User: A site that mixes charged helical surfaces, hydrophobic patches and an exposed β-strand asks a binder to bury nonpolar groups without stranding polar ones. That is the problem for a nanobody against this YciI family protein from Rhodococcus.

Target sequence: MPQYLVFYTHPDPHGWRTHLEPHLEWIAEHVESGTILASGPTTTHDENRTAALIISASDRRELDELIATDPFTRHGQVTDLTVIEWDPIFGILRDYSSTGGKDTRSVIVHALRETTI

Starting nanobody: QVQLVESGGGSVQAGGSLRLSCAASGNVDSIVEMGWFRQGPGKEREGVASILIRSGKTYYTDSVKGRFTISQDNAKNTIYLQMNSLKPEDTAMYFCAGWFRKKEGKNMYTLKWYWGRGTQVTVSS

Co-folded model of the target and the binder:
Amino acid sequence: MPQYLVFYTHPDPHGWRTHLEPHLEWIAEHVESGTILASGPTTTHDENRTAALIISASDRRELDELIATDPFTRHGQVTDLTVIEWDPIFGILRDYSSTGGKDTRSVIVHALRETTI
Amino acid sequence: QVQLVESGGGSVQAGGSLRLSCAASGNVDSIVEMGWFRQGPGKEREGVASILIRSGKTYYTDSVKGRFTISQDNAKNTIYLQMNSLKPEDTAMYFCAGWFRKKEGKNMYTLKWYWGRGTQVTVSS
């Protein structure tokens, strides 16, 4: 199943505070179901709050519809939203990767063979 | 690239009805969700109702549930907002909005709200 990196900015601190609780309930629901693998604020020094998520979805259409159900999205509290399709072949998320959790050495050997001409 | 054109606004007495329309043109396949936001005098813009184009699932803000109905005509790339039992507090500029996907690279895209010009709805007591 594809994995997606999702990043966005909150344009308005007042709107963020107003809609935060319903958004956290939405986060909790999808973390519990396993759809959201990780979610949290970023530690930038920008004047606006930012967030990053790792989301599992079967395709981009299902991801887009999931994001649209977020109370922040529905109330205009999301700007600069970027999605990057990503493959976590190394690390604690490797079971969600294209490798299905194969050991690190085997993945390295395969990757080095794929870069030879 | 996507254009959103509203129509159907106007003035009506309290308890009356109006039907708003929003036609999308351009790259309409990139639209994930369409809906209506409103901004009353001295107030912030707020979401009113929306519809997911692919699934048809609808959402309403609490203050309009049971009075407003959003619908779509996919053949015309158009959404409608049927507004019944209108109240003076429904007076606002109503904006059609689309949640639009834009490809940025091979495995990267953005999602952004696109806005129409707005149509005025005025409800007299």

Advisor: All structures here are modelled, so every effect on binding is a prediction, not a measurement. Numbering is sequential along each chain, without an antibody scheme. Substitutions are in the nanobody, and each variant is compared with the baseline, the best design so far.

User: Lys112, in CDR3, has no steady target contact. Tell me what K112N does to affinity.

Advisor: It raises predicted affinity and becomes the baseline. Asn112 hydrogen-bonds to the target's Thr79 and Asp80 backbone, so a short amide seems to suit this strand.

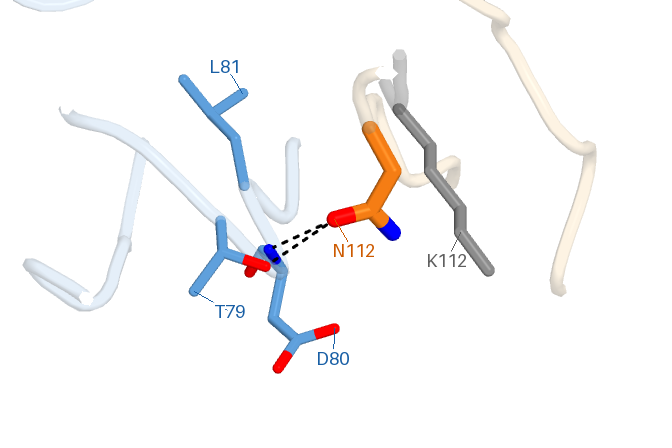
K112N near target Thr79, Asp80 and Leu81, with the old side chain gray, the new one orange and target residues blue. Each close-up shows one of several predicted models, with close polar atoms joined by dashes; the description keeps to bonds found in a majority of the models.

User: In CDR2, Leu52 rests on target Glu65, while Lys57 has no stable partner. Where does L52I with K57R stand?

Advisor: About level in predicted binding, so the baseline stays. Ile52 adds target Ala68 and Arg57 grazes Thr69, apparently to little effect.

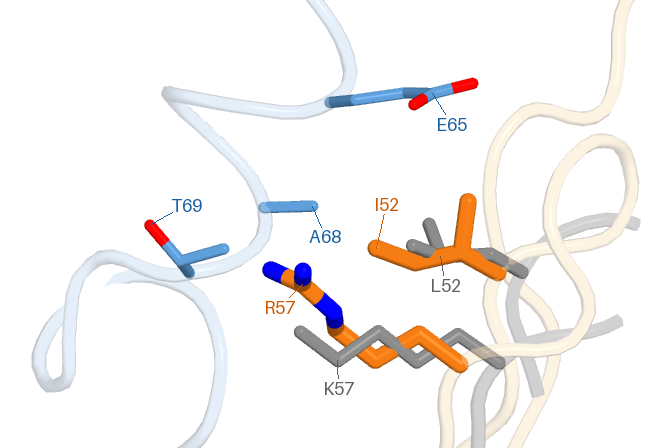
L52I and K57R near target Glu65, Ala68 and Thr69.

User: Tyr59, also in CDR2, lies against target Thr69 and Arg74. Does Y59V favour binding or disfavour it?

Advisor: The prediction strongly disfavours it. Valine keeps Arg74 but loses Thr69, probably lacking the ring's reach.

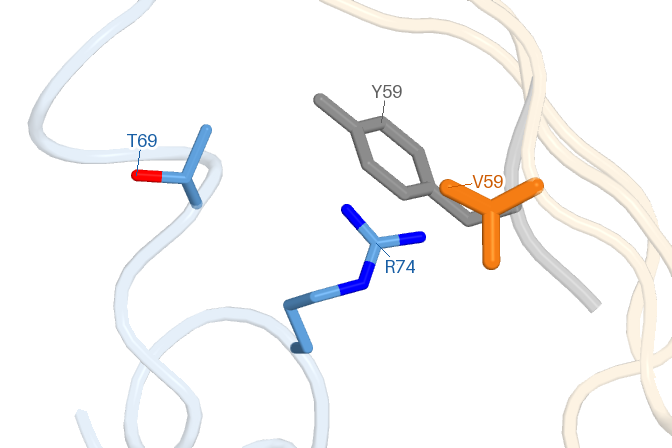
Y59V near target Thr69 and Arg74.

User: Val32, in CDR1, touches target Asp64, and Asn112 bonds to the strand. Is V32R with N112Y favourable?

Advisor: No, it is predicted to be far worse, with no reliable binding arrangement. Either larger side chain might crowd the interface.

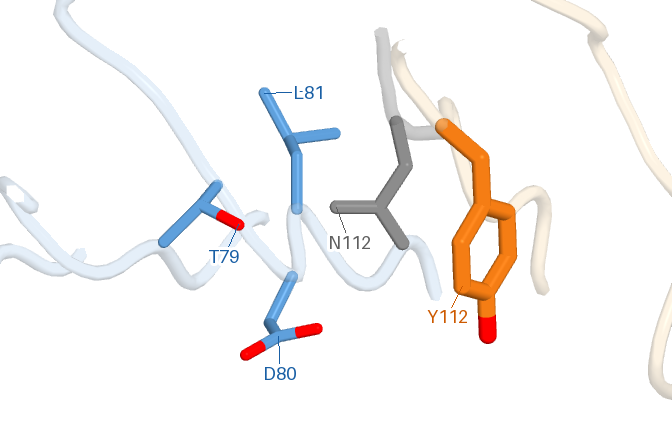
N112Y, laid onto the earlier pose, near target Thr79, Asp80 and Leu81.

User: Tyr109, in CDR3, contacts target Arg60, Asp64 and Val83, hydrogen-bonding to Asp64 and pairing backbones with Val83. What does Y109Q do to affinity?

Advisor: It sharply lowers predicted affinity, and the complex becomes uncertain. Glutamine probably cannot supply both the ring's packing and its bond to Asp64.

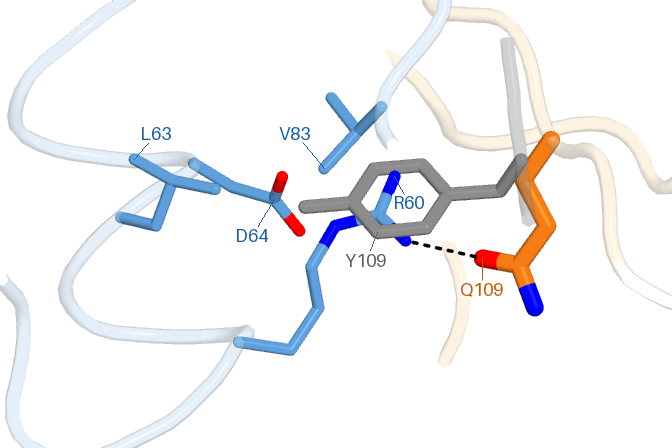
Y109Q near target Arg60, Leu63, Asp64 and Val83.

User: Trp113 rests on target Thr73 and bonds to its backbone. Where does W113F stand when paired with Y109F at that same tyrosine?

Advisor: Far behind in predicted binding, without a dependable pose. Both substitutions remove hydrogen-bond donors, so rings alone may not suffice, though their effects cannot be separated.

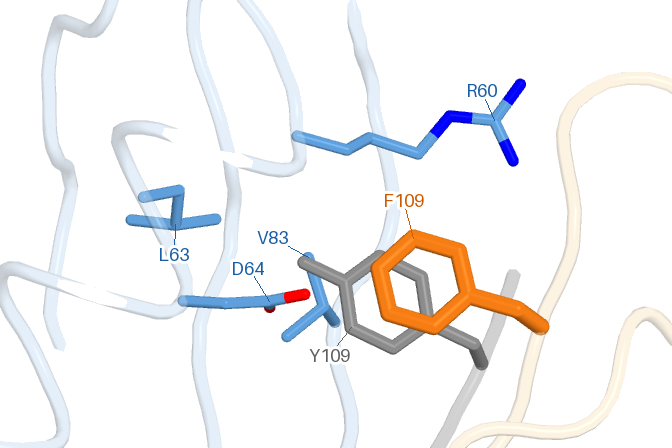
Y109F, laid onto the earlier pose, near target Arg60, Leu63, Asp64 and Val83.

User: Met108, in CDR3, lies across target Thr82 and Ile84. Does M108V favour binding?

Advisor: The prediction disfavours it. The shorter valine keeps Ile84 but loses Thr82, which may matter in this baseline.

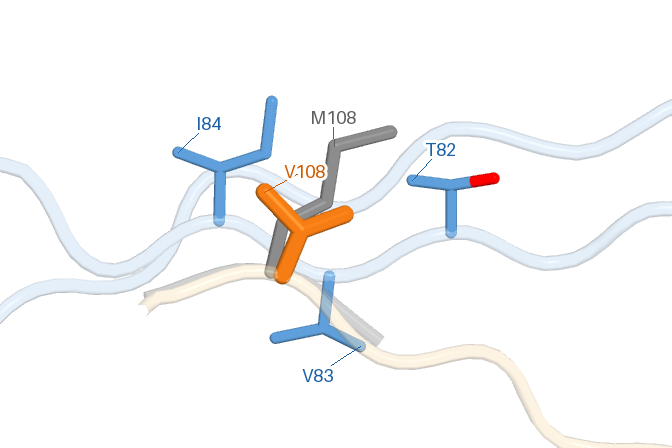
M108V near target Thr82, Val83 and Ile84.

User: Leu111 sits against target Leu81, and their backbones pair. Is L111Y favourable?

Advisor: It is predicted to be roughly neutral and is not kept. Tyr111 retains Leu81, adds Val83 and hydrogen-bonds to Asp64, perhaps duplicating what the nanobody's Tyr109 provides.

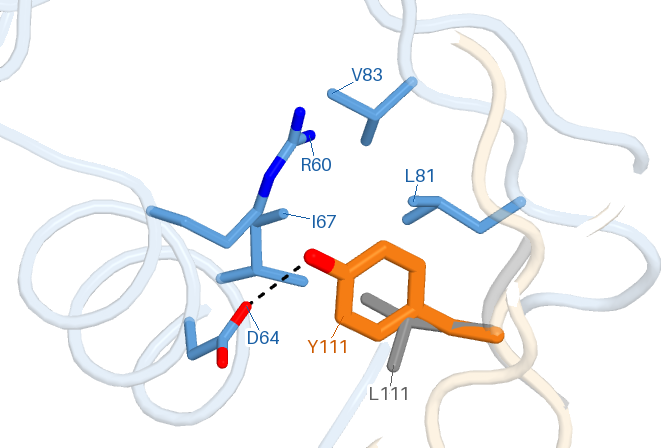
L111Y near target Arg60, Asp64, Ile67, Leu81 and Val83.

User: Tyr59 still covers target Thr69 and Arg74, and Asn112 holds Thr79 and Asp80. What do Y59P and N112T together do to affinity?

Advisor: They greatly lower predicted affinity. Pro59 only brushes Arg74 and Thr112 has no steady partner, so either loss could be responsible.

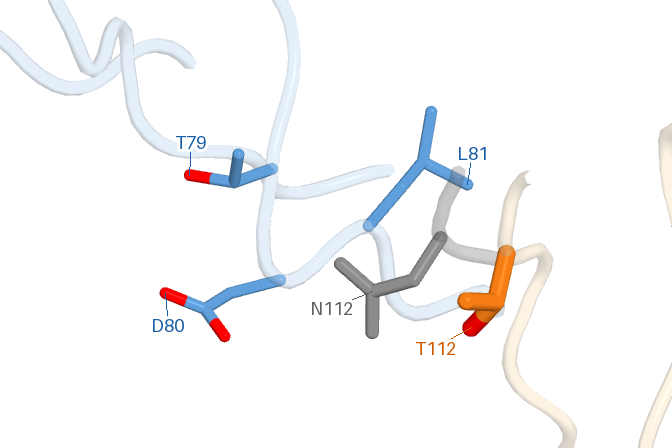
N112T near target Thr79, Asp80 and Leu81.

User: With Tyr109 on target Arg60, Asp64 and Val83, and Leu111 on Leu81, where does Y109Q plus L111Y stand?

Advisor: Ahead in predicted binding, and both enter the baseline. Tyr111 bonds to Asp64 and packs against Leu81 and Val83, while Gln109 bonds to Arg60 and keeps its backbone pairing. Alone, Y109Q is far worse and L111Y neutral. Tyr111 likely takes over the old ring's job, freeing position 109 for a polar role.

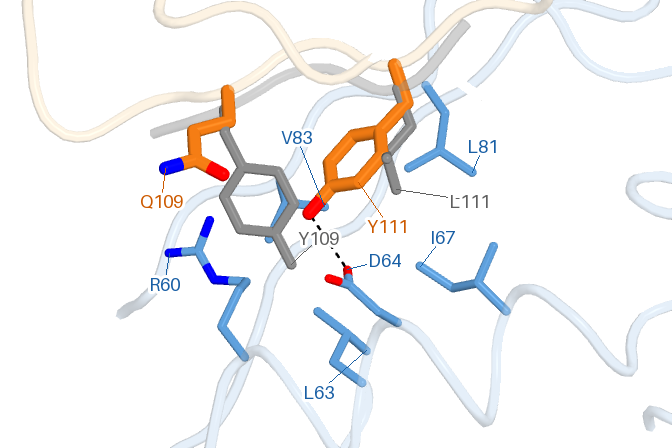
Y109Q and L111Y near target Arg60, Leu63, Asp64, Ile67, Leu81 and Val83.

User: Val32 still touches target Asp64. Does V32I favour binding?

Advisor: The prediction strongly disfavours it. Ile32 keeps that contact, so its own packing offers no explanation. Elsewhere, framework Phe37 loses target His75 and Gly76.

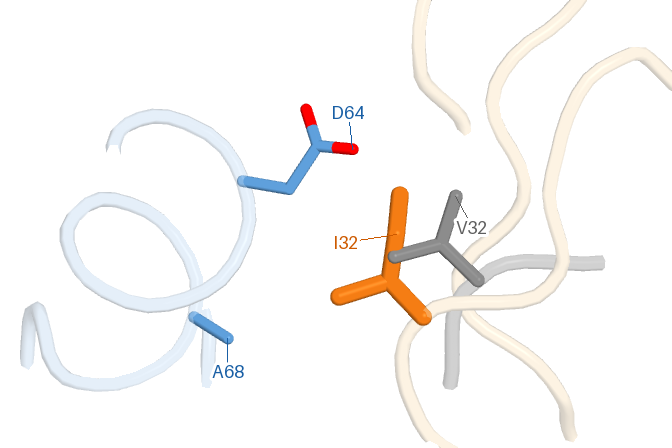
V32I near target Asp64 and Ala68.

User: Thr110 rests on target Asp80, while Asn112 bonds to Asp80 and touches Thr79. Is T110S with N112D favourable?

Advisor: No, predicted binding weakens, and the nanobody shifts. Ser110 just skims Leu81 and Asp112 has no lasting contact. Aspartate lacks the amide's donor and may repel Asp80, although serine could share the blame.

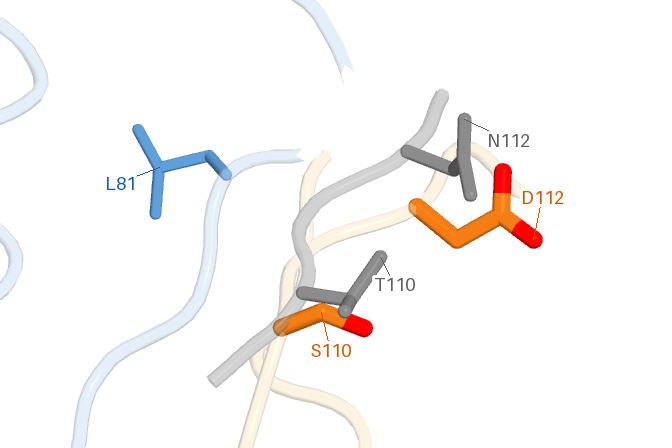
T110S and N112D near target Leu81, with the old binder laid onto the new pose.

User: Glu33, in CDR1, grazes target Ala68, and Met108 covers Thr82 and Ile84. What does E33L with M108V do to affinity?

Advisor: The pair raises predicted affinity and is carried forward. Leu33 settles against Ala68 and Arg74, while Val108 only skims the strand. Nonpolar packing at 33 is a plausible reason, since M108V hurts an earlier baseline, but E33L is not tested alone.

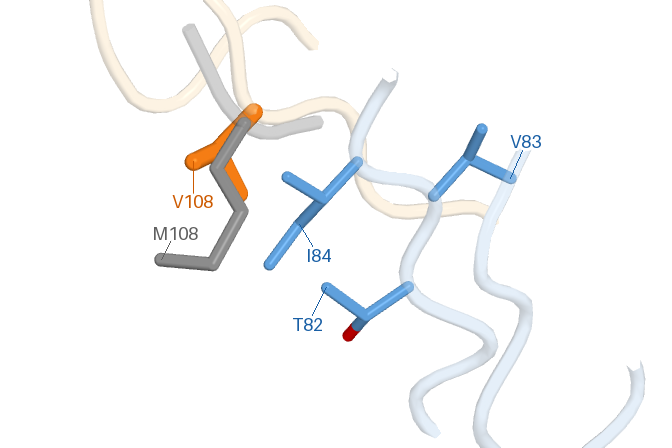
M108V near target Thr82, Val83 and Ile84.

User: Tyr59 lies on target Thr69 and Arg74, and Thr110 now touches Thr82. Where does Y59H with T110P stand?

Advisor: Far behind in predicted binding. His59 hydrogen-bonds to Arg74 but loses Thr69, and Pro110 hardly reaches Leu81. The smaller ring or proline's constraint on the backbone could be responsible.

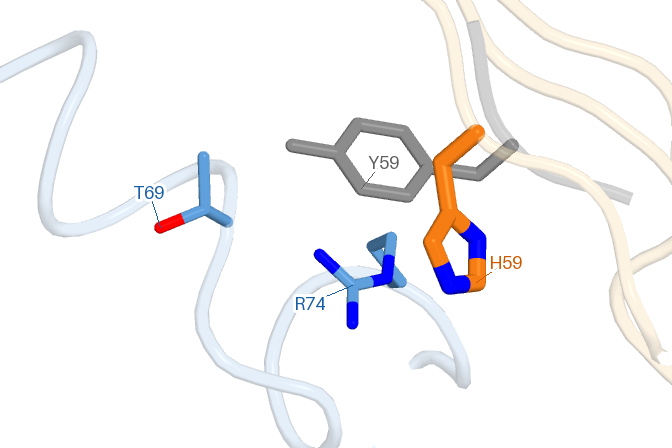
Y59H near target Thr69 and Arg74.

User: Val32 touches target Asp64, while Trp113 rests on Arg74 and bonds to Thr73's backbone. Does V32I with W113Y favour binding?

Advisor: The prediction favours it, and both join the baseline. Ile32 stays on Asp64. Tyr113 bonds to the backbones of Thr73, Gln77 and Val78 and lies along Gly76, Val78 and Thr79. Its hydroxyl seems suited to this loop, but neither substitution is isolated on this baseline.

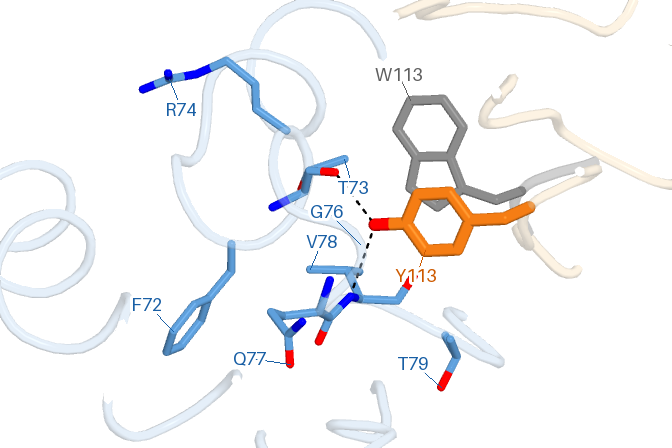
W113Y near target Phe72, Thr73, Arg74, Gly76, Gln77, Val78 and Thr79.

User: Ile32 now sits against target Asp64. Is I32T favourable?

Advisor: No, predicted binding is far worse, so Ile32 stays. Threonine still touches Asp64, but the nanobody's Trp99 loses target Ala68 and its bond to Val78. Position 32 may shape the surrounding packing, with effects that depend on context.

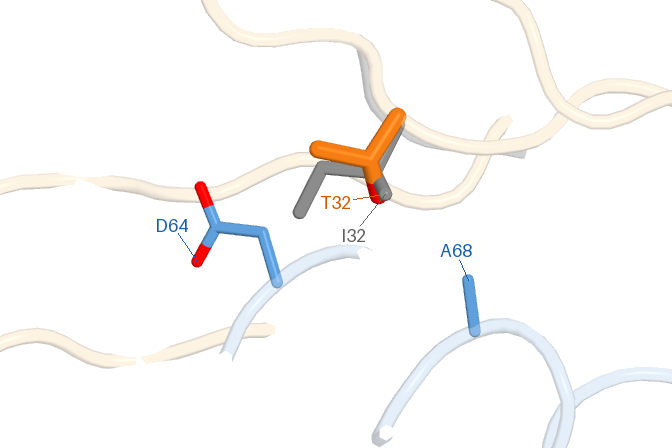
I32T near target Asp64 and Ala68.

User: Which design is best overall?

Advisor: The one carrying V32I, E33L, M108V, Y109Q, L111Y, K112N and W113Y, predicted to bind far better than the start.

Final nanobody: QVQLVESGGGSVQAGGSLRLSCAASGNVDSIILMGWFRQGPGKEREGVASILIRSGKTYYTDSVKGRFTISQDNAKNTIYLQMNSLKPEDTAMYFCAGWFRKKEGKNVQTYNYYWGRGTQVTVSS

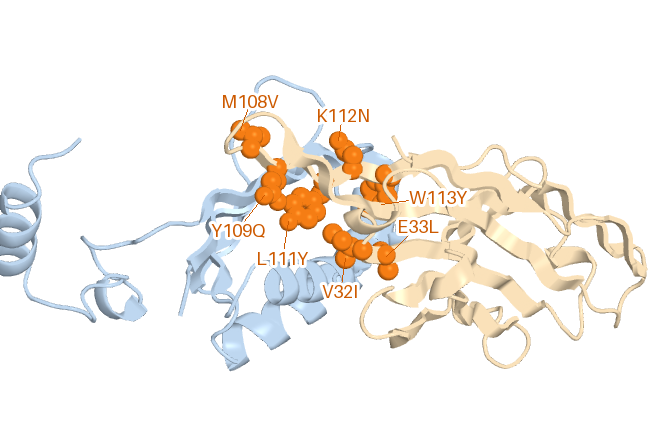
The final complex, with the target pale blue, the nanobody pale orange and side chains that differ from the start as orange spheres.

User: What does this target want from a binder?

Advisor: The predictions favour a CDR3 that pairs with the target's strand and reaches its helices. Tyr111 serves Asp64, Leu81 and Val83, Gln109 meets Arg60, Asn112 offers an amide to Asp80, and Tyr113 bonds to backbone around Val78. Trp99 covers a largely hydrophobic patch and Arg101 forms a salt bridge with Asp64, though neither is varied. Outside CDR3, the favoured design has nonpolar residues at 32 and 33, and Tyr59 spanning target Thr69 and Arg74.

The predictions argue against shrinking Tyr59, making position 32 polar or leaving Asp64 without a tyrosine partner. Variants replacing Asn112 or Thr110 also fare worse, though always with a second substitution. Context matters, since Y109Q, M108V and V32I each lose alone yet belong to the best predicted design.